Scientist: The target is a DUF3303 domain-containing protein.

Target sequence: MAYYHVHGLIPDGISQSEGYKMFEQYIASGAPMDNFDGFELVSRFHAPETGEVFVTFKAENHLAISQHFGVWRAKFGLDWNITAVLNDDEVIQRNKQVANAVEAMG

Starting minibinder sequence: NRRATRAFFLDLLGSLGLSERNAREFYRELKRKMGDELVADMYETYAAARSPAAKRQVLSHIADSLPWQLRQFIRRHGVRGGAERLARLAALR

Predicted complex (target, then binder):
Amino acid sequence: MAYYHVHGLIPDGISQSEGYKMFEQYIASGAPMDNFDGFELVSRFHAPETGEVFVTFKAENHLAISQHFGVWRAKFGLDWNITAVLNDDEVIQRNKQVANAVEAMG
Amino acid sequence: NRRATRAFFLDLLGSLGLSERNAREFYRELKRKMGDELVADMYETYAAARSPAAKRQVLSHIADSLPWQLRQFIRRHGVRGGAERLARLAALR
Repeated sequence: MAYYHVHGLIPDGISQSEGYKMFEQYIASGAPMDNFDGFELVSRFHAPETGEVFVTFKAENHLAISQHFGVWRAKFGLDWNITAVLNDDEVIQRNKQVANAVEAMG
Repeated sequence: NRRATRAFFLDLLGSLGLSERNAREFYRELKRKMGDELVADMYETYAAARSPAAKRQVLSHIADSLPWQLRQFIRRHGVRGGAERLARLAALR
């Protein structure tokens, strides 16, 4: 699985209040879509004044990502921007691999 | 493979009304933001689907995964029905 960061936006209005009521119920149910085969939540933070959410997670494929976020889009108009990201160890290893490949060329 | 994935996305974006230039630009942005592996997975899942109904469901899931910037660009630069078609694909569940 790889790491991703989602910057999500729910438009202004009454739907934010209803969304957070549903989110409260979701958390109370044990948050079953936060961790499942192919998806692992790392962090989730909310900026309700602007209707934004920031989620870091690991996912195996796009269906797992859609399974986590899709209901919020369908019911509350959540849009999101997905960025592939690396943790510290991964970015250090990527940089070493790139440097080694450049030196091997010449 | 990368050529098949690229061809799939350029054809999809063209069917939504984007010019060849805009479709290539979108595809570069998609790969830059989501990473090559996730983008390839989208195509491979679509290609593996065995029926037209299953393929439409995969397209709906792909649409759910698009960054909002790419959606706004499709809406602004897509021709007749592009944004509506993308919304219909997302709603095919």

Colleague: All structures and binding outcomes here are computed predictions, not measurements.

Scientist: What does M42H, in the binder's third helix, do to its affinity for the target?

Colleague: It raises predicted affinity, and this variant becomes the parent sequence for further swaps. Histidine rests against target H62, as methionine did, and perhaps a polar ring suits that neighbor better. Elsewhere, binder K33 gains packing with target T83, binder Q69 lets go of target N81, and binder R93 nears the similarly charged target R73.

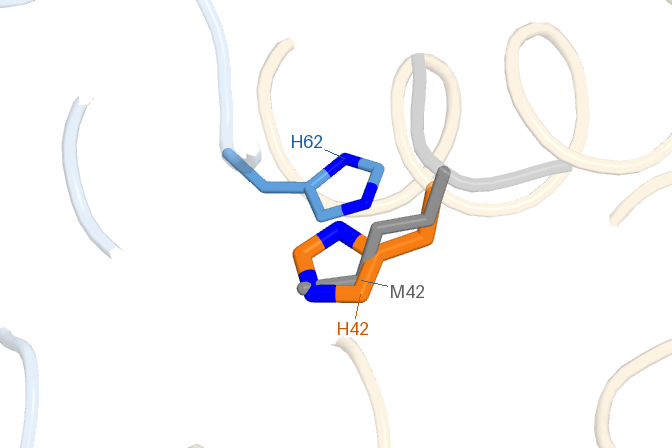
M42H beside target H62, with the old side chain gray, the new one orange and target residues blue. The close-ups each come from a single predicted structure, whose polar contacts are dashed; the description keeps to bonds found in a majority of the models.

Scientist: Tell me whether R3E, R24E, K31R and Q72E together raise, lower or preserve binding.

Colleague: They raise predicted binding, and all four join the parent sequence. These positions, in helices 1, 2 and 4, have no lasting target contact before or after. Binder Q69 regains its hydrogen bond to target N81, while binder H61 loses its hold on target S66. The shift toward negative charge might help, but the contacts don't explain the gain.

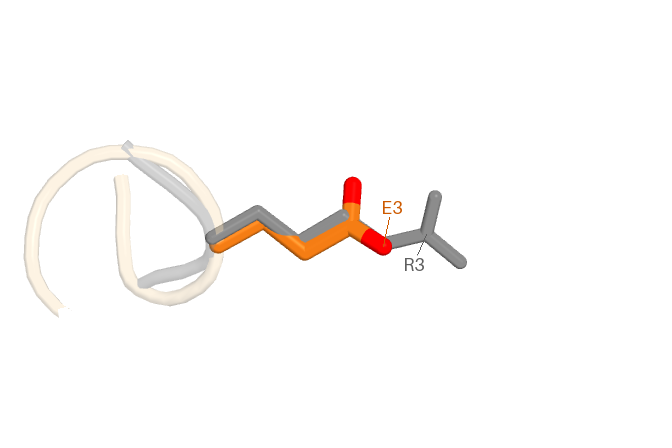
R3E, with no target residue near enough to draw.

Scientist: Consider K33F, L38E, D64E and R71M. Which way does binding go?

Colleague: Far down, in the prediction, and the variant has no reliable placement. In the parent sequence, L38 nestles among target Y4, N61, H62 and I65, K33 hydrogen-bonds to target T83, and D64 and R71 form salt bridges with target R73 and D79, respectively. Putting a charge in leucine's place could be costly, but this variant can't separate the swaps.

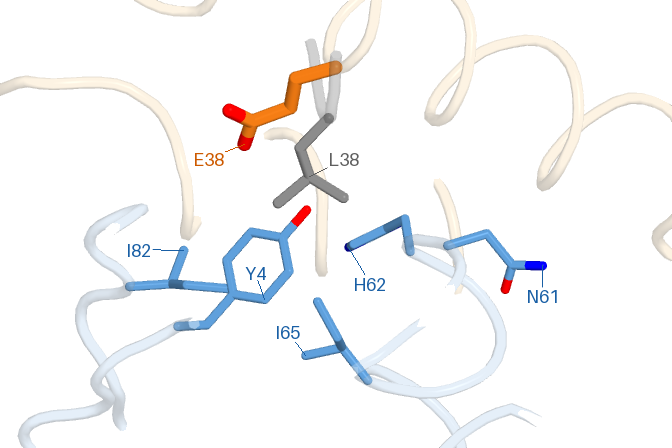
L38E with target Y4, N61, H62, I65 and I82.

Scientist: Does D64Q, in helix 4, disrupt association with the target?

Colleague: Yes, predicted association is severely disrupted, leaving no trustworthy pose. The binder's aspartate lies against target R73 and W80 and pairs with the arginine's positive charge. Glutamine is neutral and longer, so losing the salt bridge, the close fit or both could account for this.

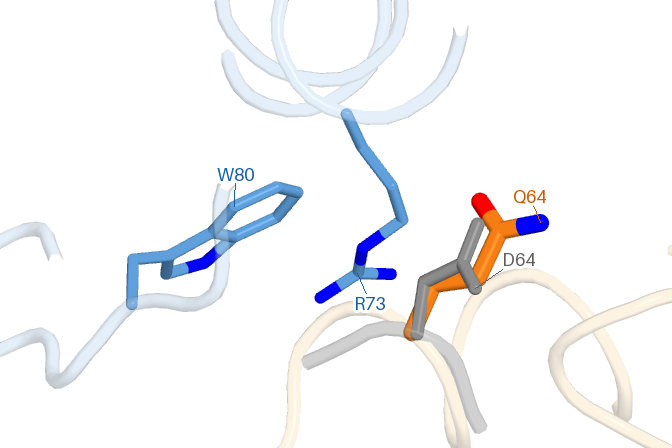
D64Q with target R73 and W80.

Scientist: What does T45R, in helix 3, do to affinity?

Colleague: It lowers predicted affinity sharply. Threonine fits against target H62 and L63, whereas arginine only grazes them. Binder L38 also loses contact with target N61, and binder H61 with target L63. A long, charged side chain seems to unsettle a patch that accommodates a compact one.

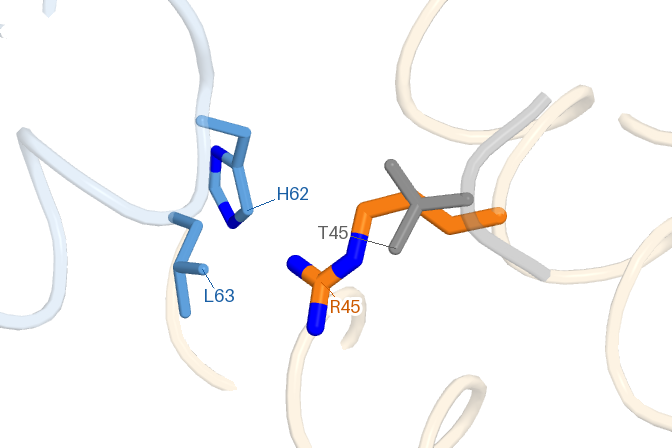
T45R with target H62 and L63.

Scientist: Say whether L38A, in the same helix, raises, lowers or preserves binding.

Colleague: It greatly lowers modelled binding, and the binder's position becomes uncertain. Leucine reaches target Y4, N61, H62 and I65, a span that alanine's methyl group is unlikely to fill. Since this swap comes alone, it suggests that nonpolar bulk here anchors the interface.

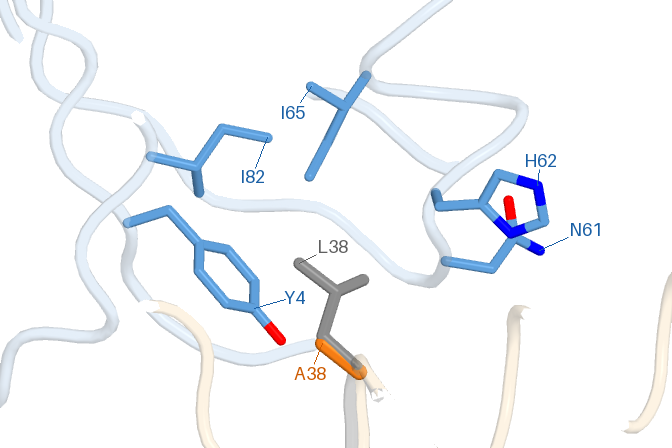
L38A laid onto the parent sequence's pose, with target Y4, N61, H62, I65 and I82.

Scientist: Take D41N, H61F, D64H and R93Y together. Does binding rise, fall or hold?

Colleague: It is predicted to fall. Binder N41 keeps the packing with target N61 and the hydrogen bond to the backbone of target H62, but loses the bond to that histidine's side chain. Binder F61 still meets target L63. Binder H64 touches target R73 without the salt bridge or the W80 contact, and binder Y93, at the chain's end, leaves R73. The lost polar pairings may matter, though no swap is isolated.

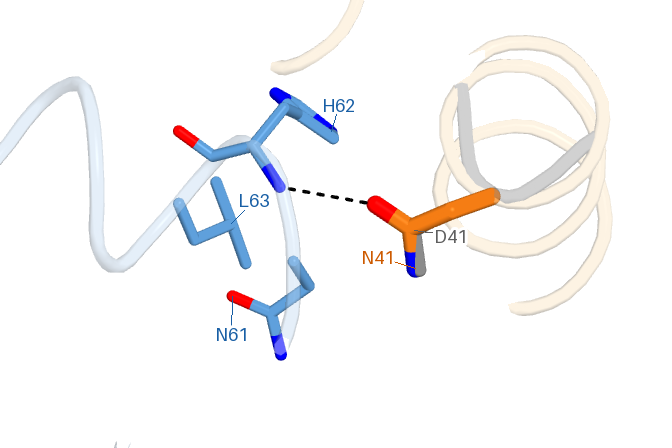
D41N with target N61, H62 and L63.

Scientist: Do K33Y, L38F, D41N and R71E disrupt association?

Colleague: Yes, computed association is much weaker, with no dependable arrangement to inspect. The swaps alter residues that held target T83, the patch around target H62, and target D79. Phenylalanine may crowd leucine's site, and glutamate could repel D79 where arginine attracted it, but both are conjectures.

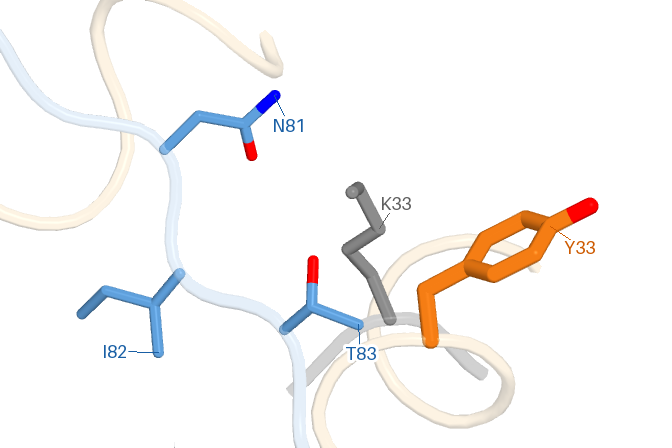
K33Y laid onto the parent sequence's pose, with target N81, I82 and T83.

Scientist: How does D64F affect affinity?

Colleague: Predicted affinity drops steeply. Phenylalanine lies against target G70 and R73, with a backbone hydrogen bond to R73, but the salt bridge and the packing with target W80 are gone. Binder W68 gains a backbone hydrogen bond with W80, while binder T45 loses target L63. Apparently the new contacts can't replace what a small acid provides.

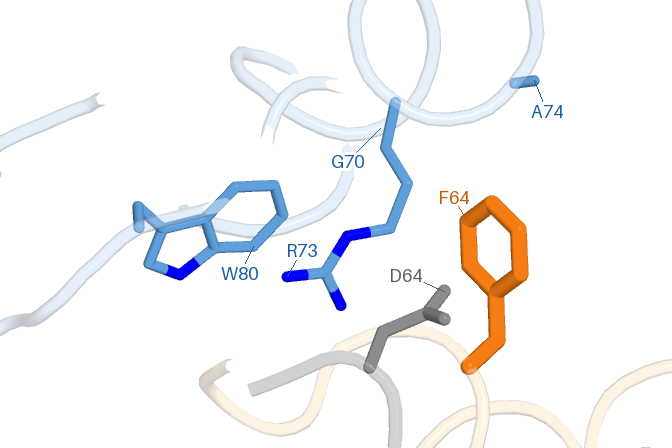
D64F with target G70, R73, A74 and W80.

Scientist: Tell me whether P67V, in helix 4, raises, lowers or preserves binding.

Colleague: It raises predicted binding greatly and enters the parent sequence. Proline only brushed target D79, and valine has no persistent target contact. Elsewhere, binder R93 gains a salt bridge with D79, and binder Q69 loses its hydrogen bond to target N81. Proline lacks the backbone amide hydrogen that helices use, so replacing it may steady the helix carrying binder D64, W68 and R71.

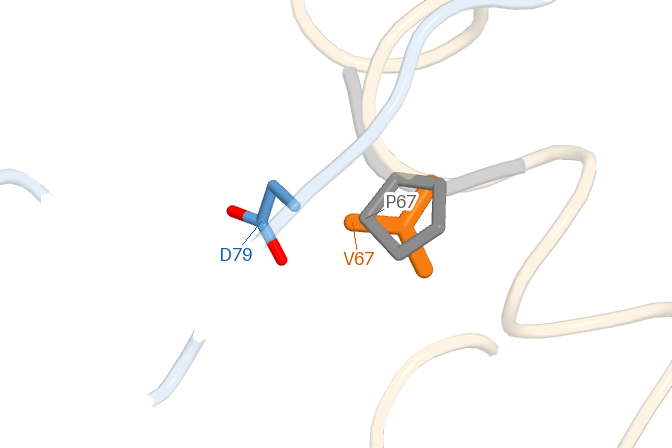
P67V with target D79.

Scientist: Consider L38I. Is binding stronger, weaker or unchanged?

Colleague: It is expected to be weaker. In the current parent sequence, L38 reaches target I82 as well as Y4, N61, H62 and I65. Isoleucine keeps the others but misses I82. It has the same volume as leucine and branches nearer the backbone, so shape appears to matter along with hydrophobicity.

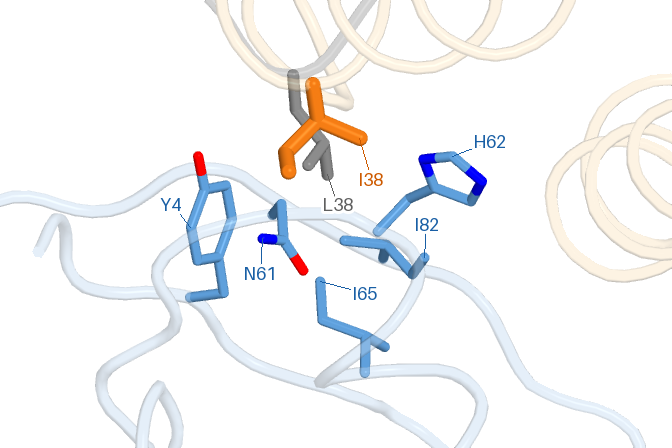
L38I with target Y4, N61, H62, I65 and I82.

Scientist: Does combining K33Y, M34V, S65L and W68F disrupt association?

Colleague: Yes, heavily, according to the prediction. In binder helix 2, Y33 keeps the backbone hydrogen bond with target A84 but loses target T83, and V34 still meets target I82. In helix 4, binder L65, like the serine before it, hardly reaches the target. Binder F68 retains target L9, W80 and N81 but gives up H7, G8 and D79, which tryptophan also covered. Packing around target H62 shifts too. The smaller ring is a plausible contributor, though it can't be blamed alone.

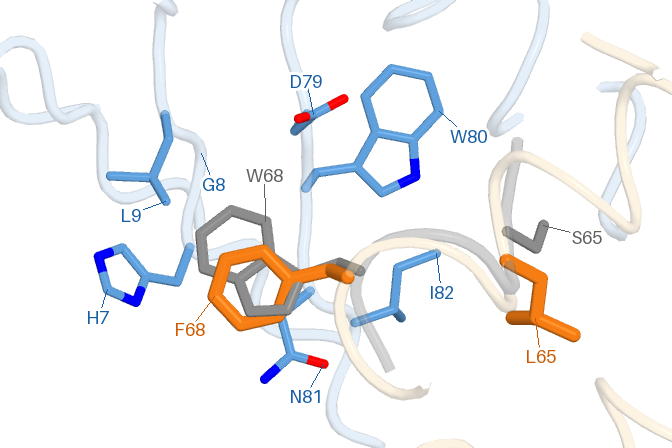
W68F and S65L with target H7, G8, L9, D79, W80, N81 and I82.

Scientist: What does D64P do to affinity?

Colleague: It cuts computed affinity drastically, and no convincing pose emerges. Proline removes the charge that paired with target R73 and reshapes the residue that lay against target W80. It may also distort helix 4, although glutamine and phenylalanine fare badly here without that backbone constraint.

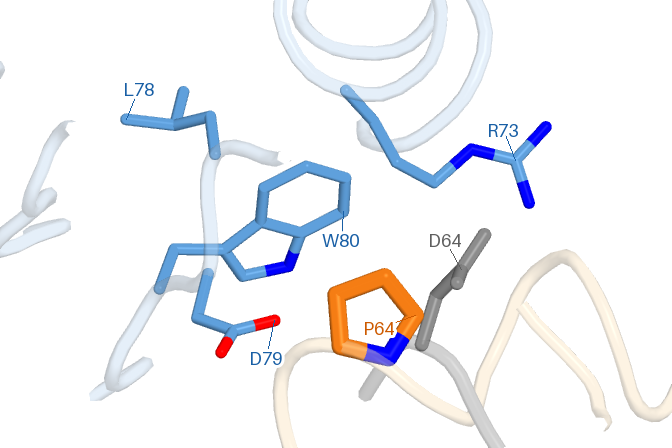
D64P with target R73, L78, D79 and W80.

Scientist: Say whether K33Y, L38W, D41Q and D64S raise, lower or preserve binding.

Colleague: They lower predicted binding by a wide margin, and the complex is too uncertain to read new contacts. The binder's hydrogen bonds to target T83 and H62, its leucine packing and its salt bridge to target R73 are all put at risk together. The single swaps at binder positions 38 and 64 make those likely contributors.

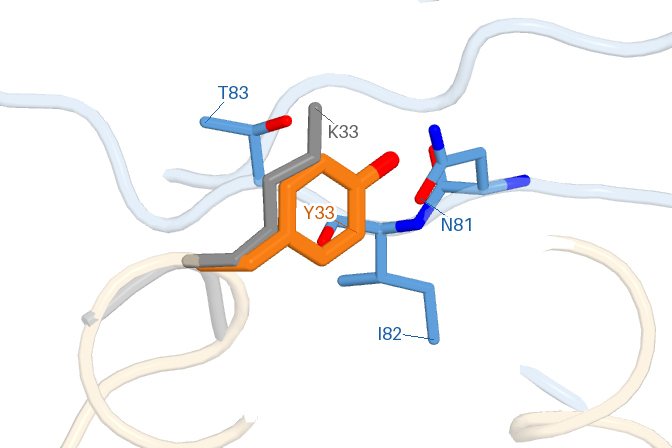
K33Y placed on the parent sequence's pose, beside target N81, I82 and T83.

Scientist: Consider R71K, in helix 4. Does it raise, lower or preserve binding?

Colleague: It roughly preserves predicted binding, and the parent sequence keeps arginine. Lysine makes no regular target contact, so the salt bridge from this position to target D79 disappears, as does the one between binder D64 and target R73. Binder R93, which also pairs with D79, may compensate. This also suggests that aspartate's value at position 64 goes beyond a persistent salt bridge.

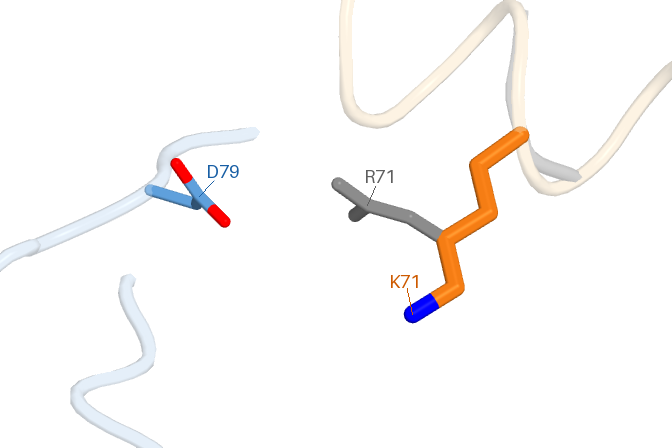
R71K with target D79.

Scientist: Does D64E on its own disrupt association?

Colleague: Yes, modelled association is strongly disrupted. Glutamate still touches target R73 and makes a backbone hydrogen bond to it, but loses the salt bridge and the packing with target W80. Binder H61 leaves target L63, and binder R93 loses its bridge to target D79, though binder Q69 gains contact with target N81. With the charge unchanged, the extra methylene group probably spoils the fit.

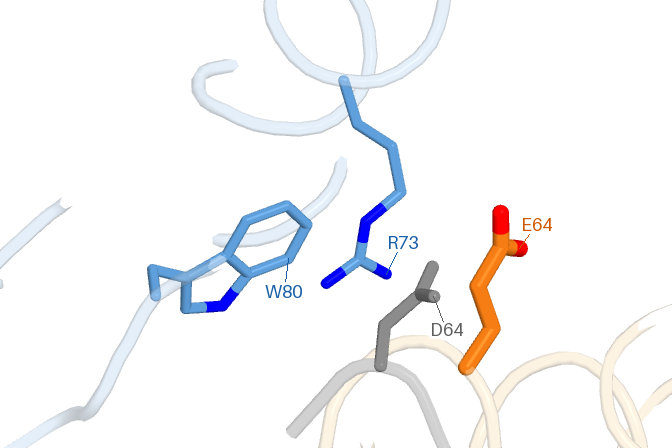
D64E with target R73 and W80.

Scientist: Which design comes out best overall?

Colleague: The one carrying M42H, R3E, R24E, K31R, Q72E and P67V. It is predicted to bind far better than the start, with a confidently modelled interface.

Final sequence: NREATRAFFLDLLGSLGLSERNAEEFYRELRRKMGDELVADHYETYAAARSPAAKRQVLSHIADSLVWQLREFIRRHGVRGGAERLARLAALR

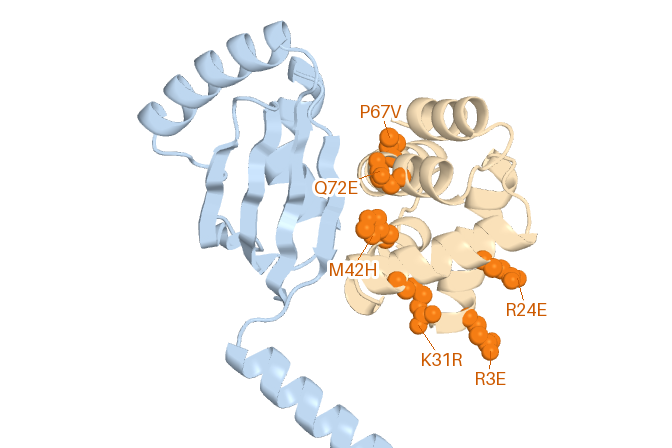
The final complex, with the target pale blue, the binder pale orange and side chains that differ from the start as orange spheres.

Scientist: So what does this target want from a binder?

Colleague: The predictions most clearly favor leucine at binder position 38, filling the patch of target Y4, N61, H62, I65 and I82, and aspartate at 64, a short acid against target R73 and W80. At 45, they favor compact threonine over arginine beside target H62 and L63. They also prefer histidine to methionine at 42, next to H62, and valine to proline at 67, probably for the helix's sake.

The modelled interface also rests on binder W68, whose broad ring spans target strand residues, on hydrogen bonds from binder K33 to target T83 and A84 and from binder D41 to target H62, and on nonpolar packing between binder M34 and target I82. These positions change only in groups, so their individual needs are less certain. Binder position 71 tolerates lysine as well as arginine.

The predictions argue against shrinking or rebranching the binder's L38, putting a long charged residue at 45, or replacing D64, even with another acid.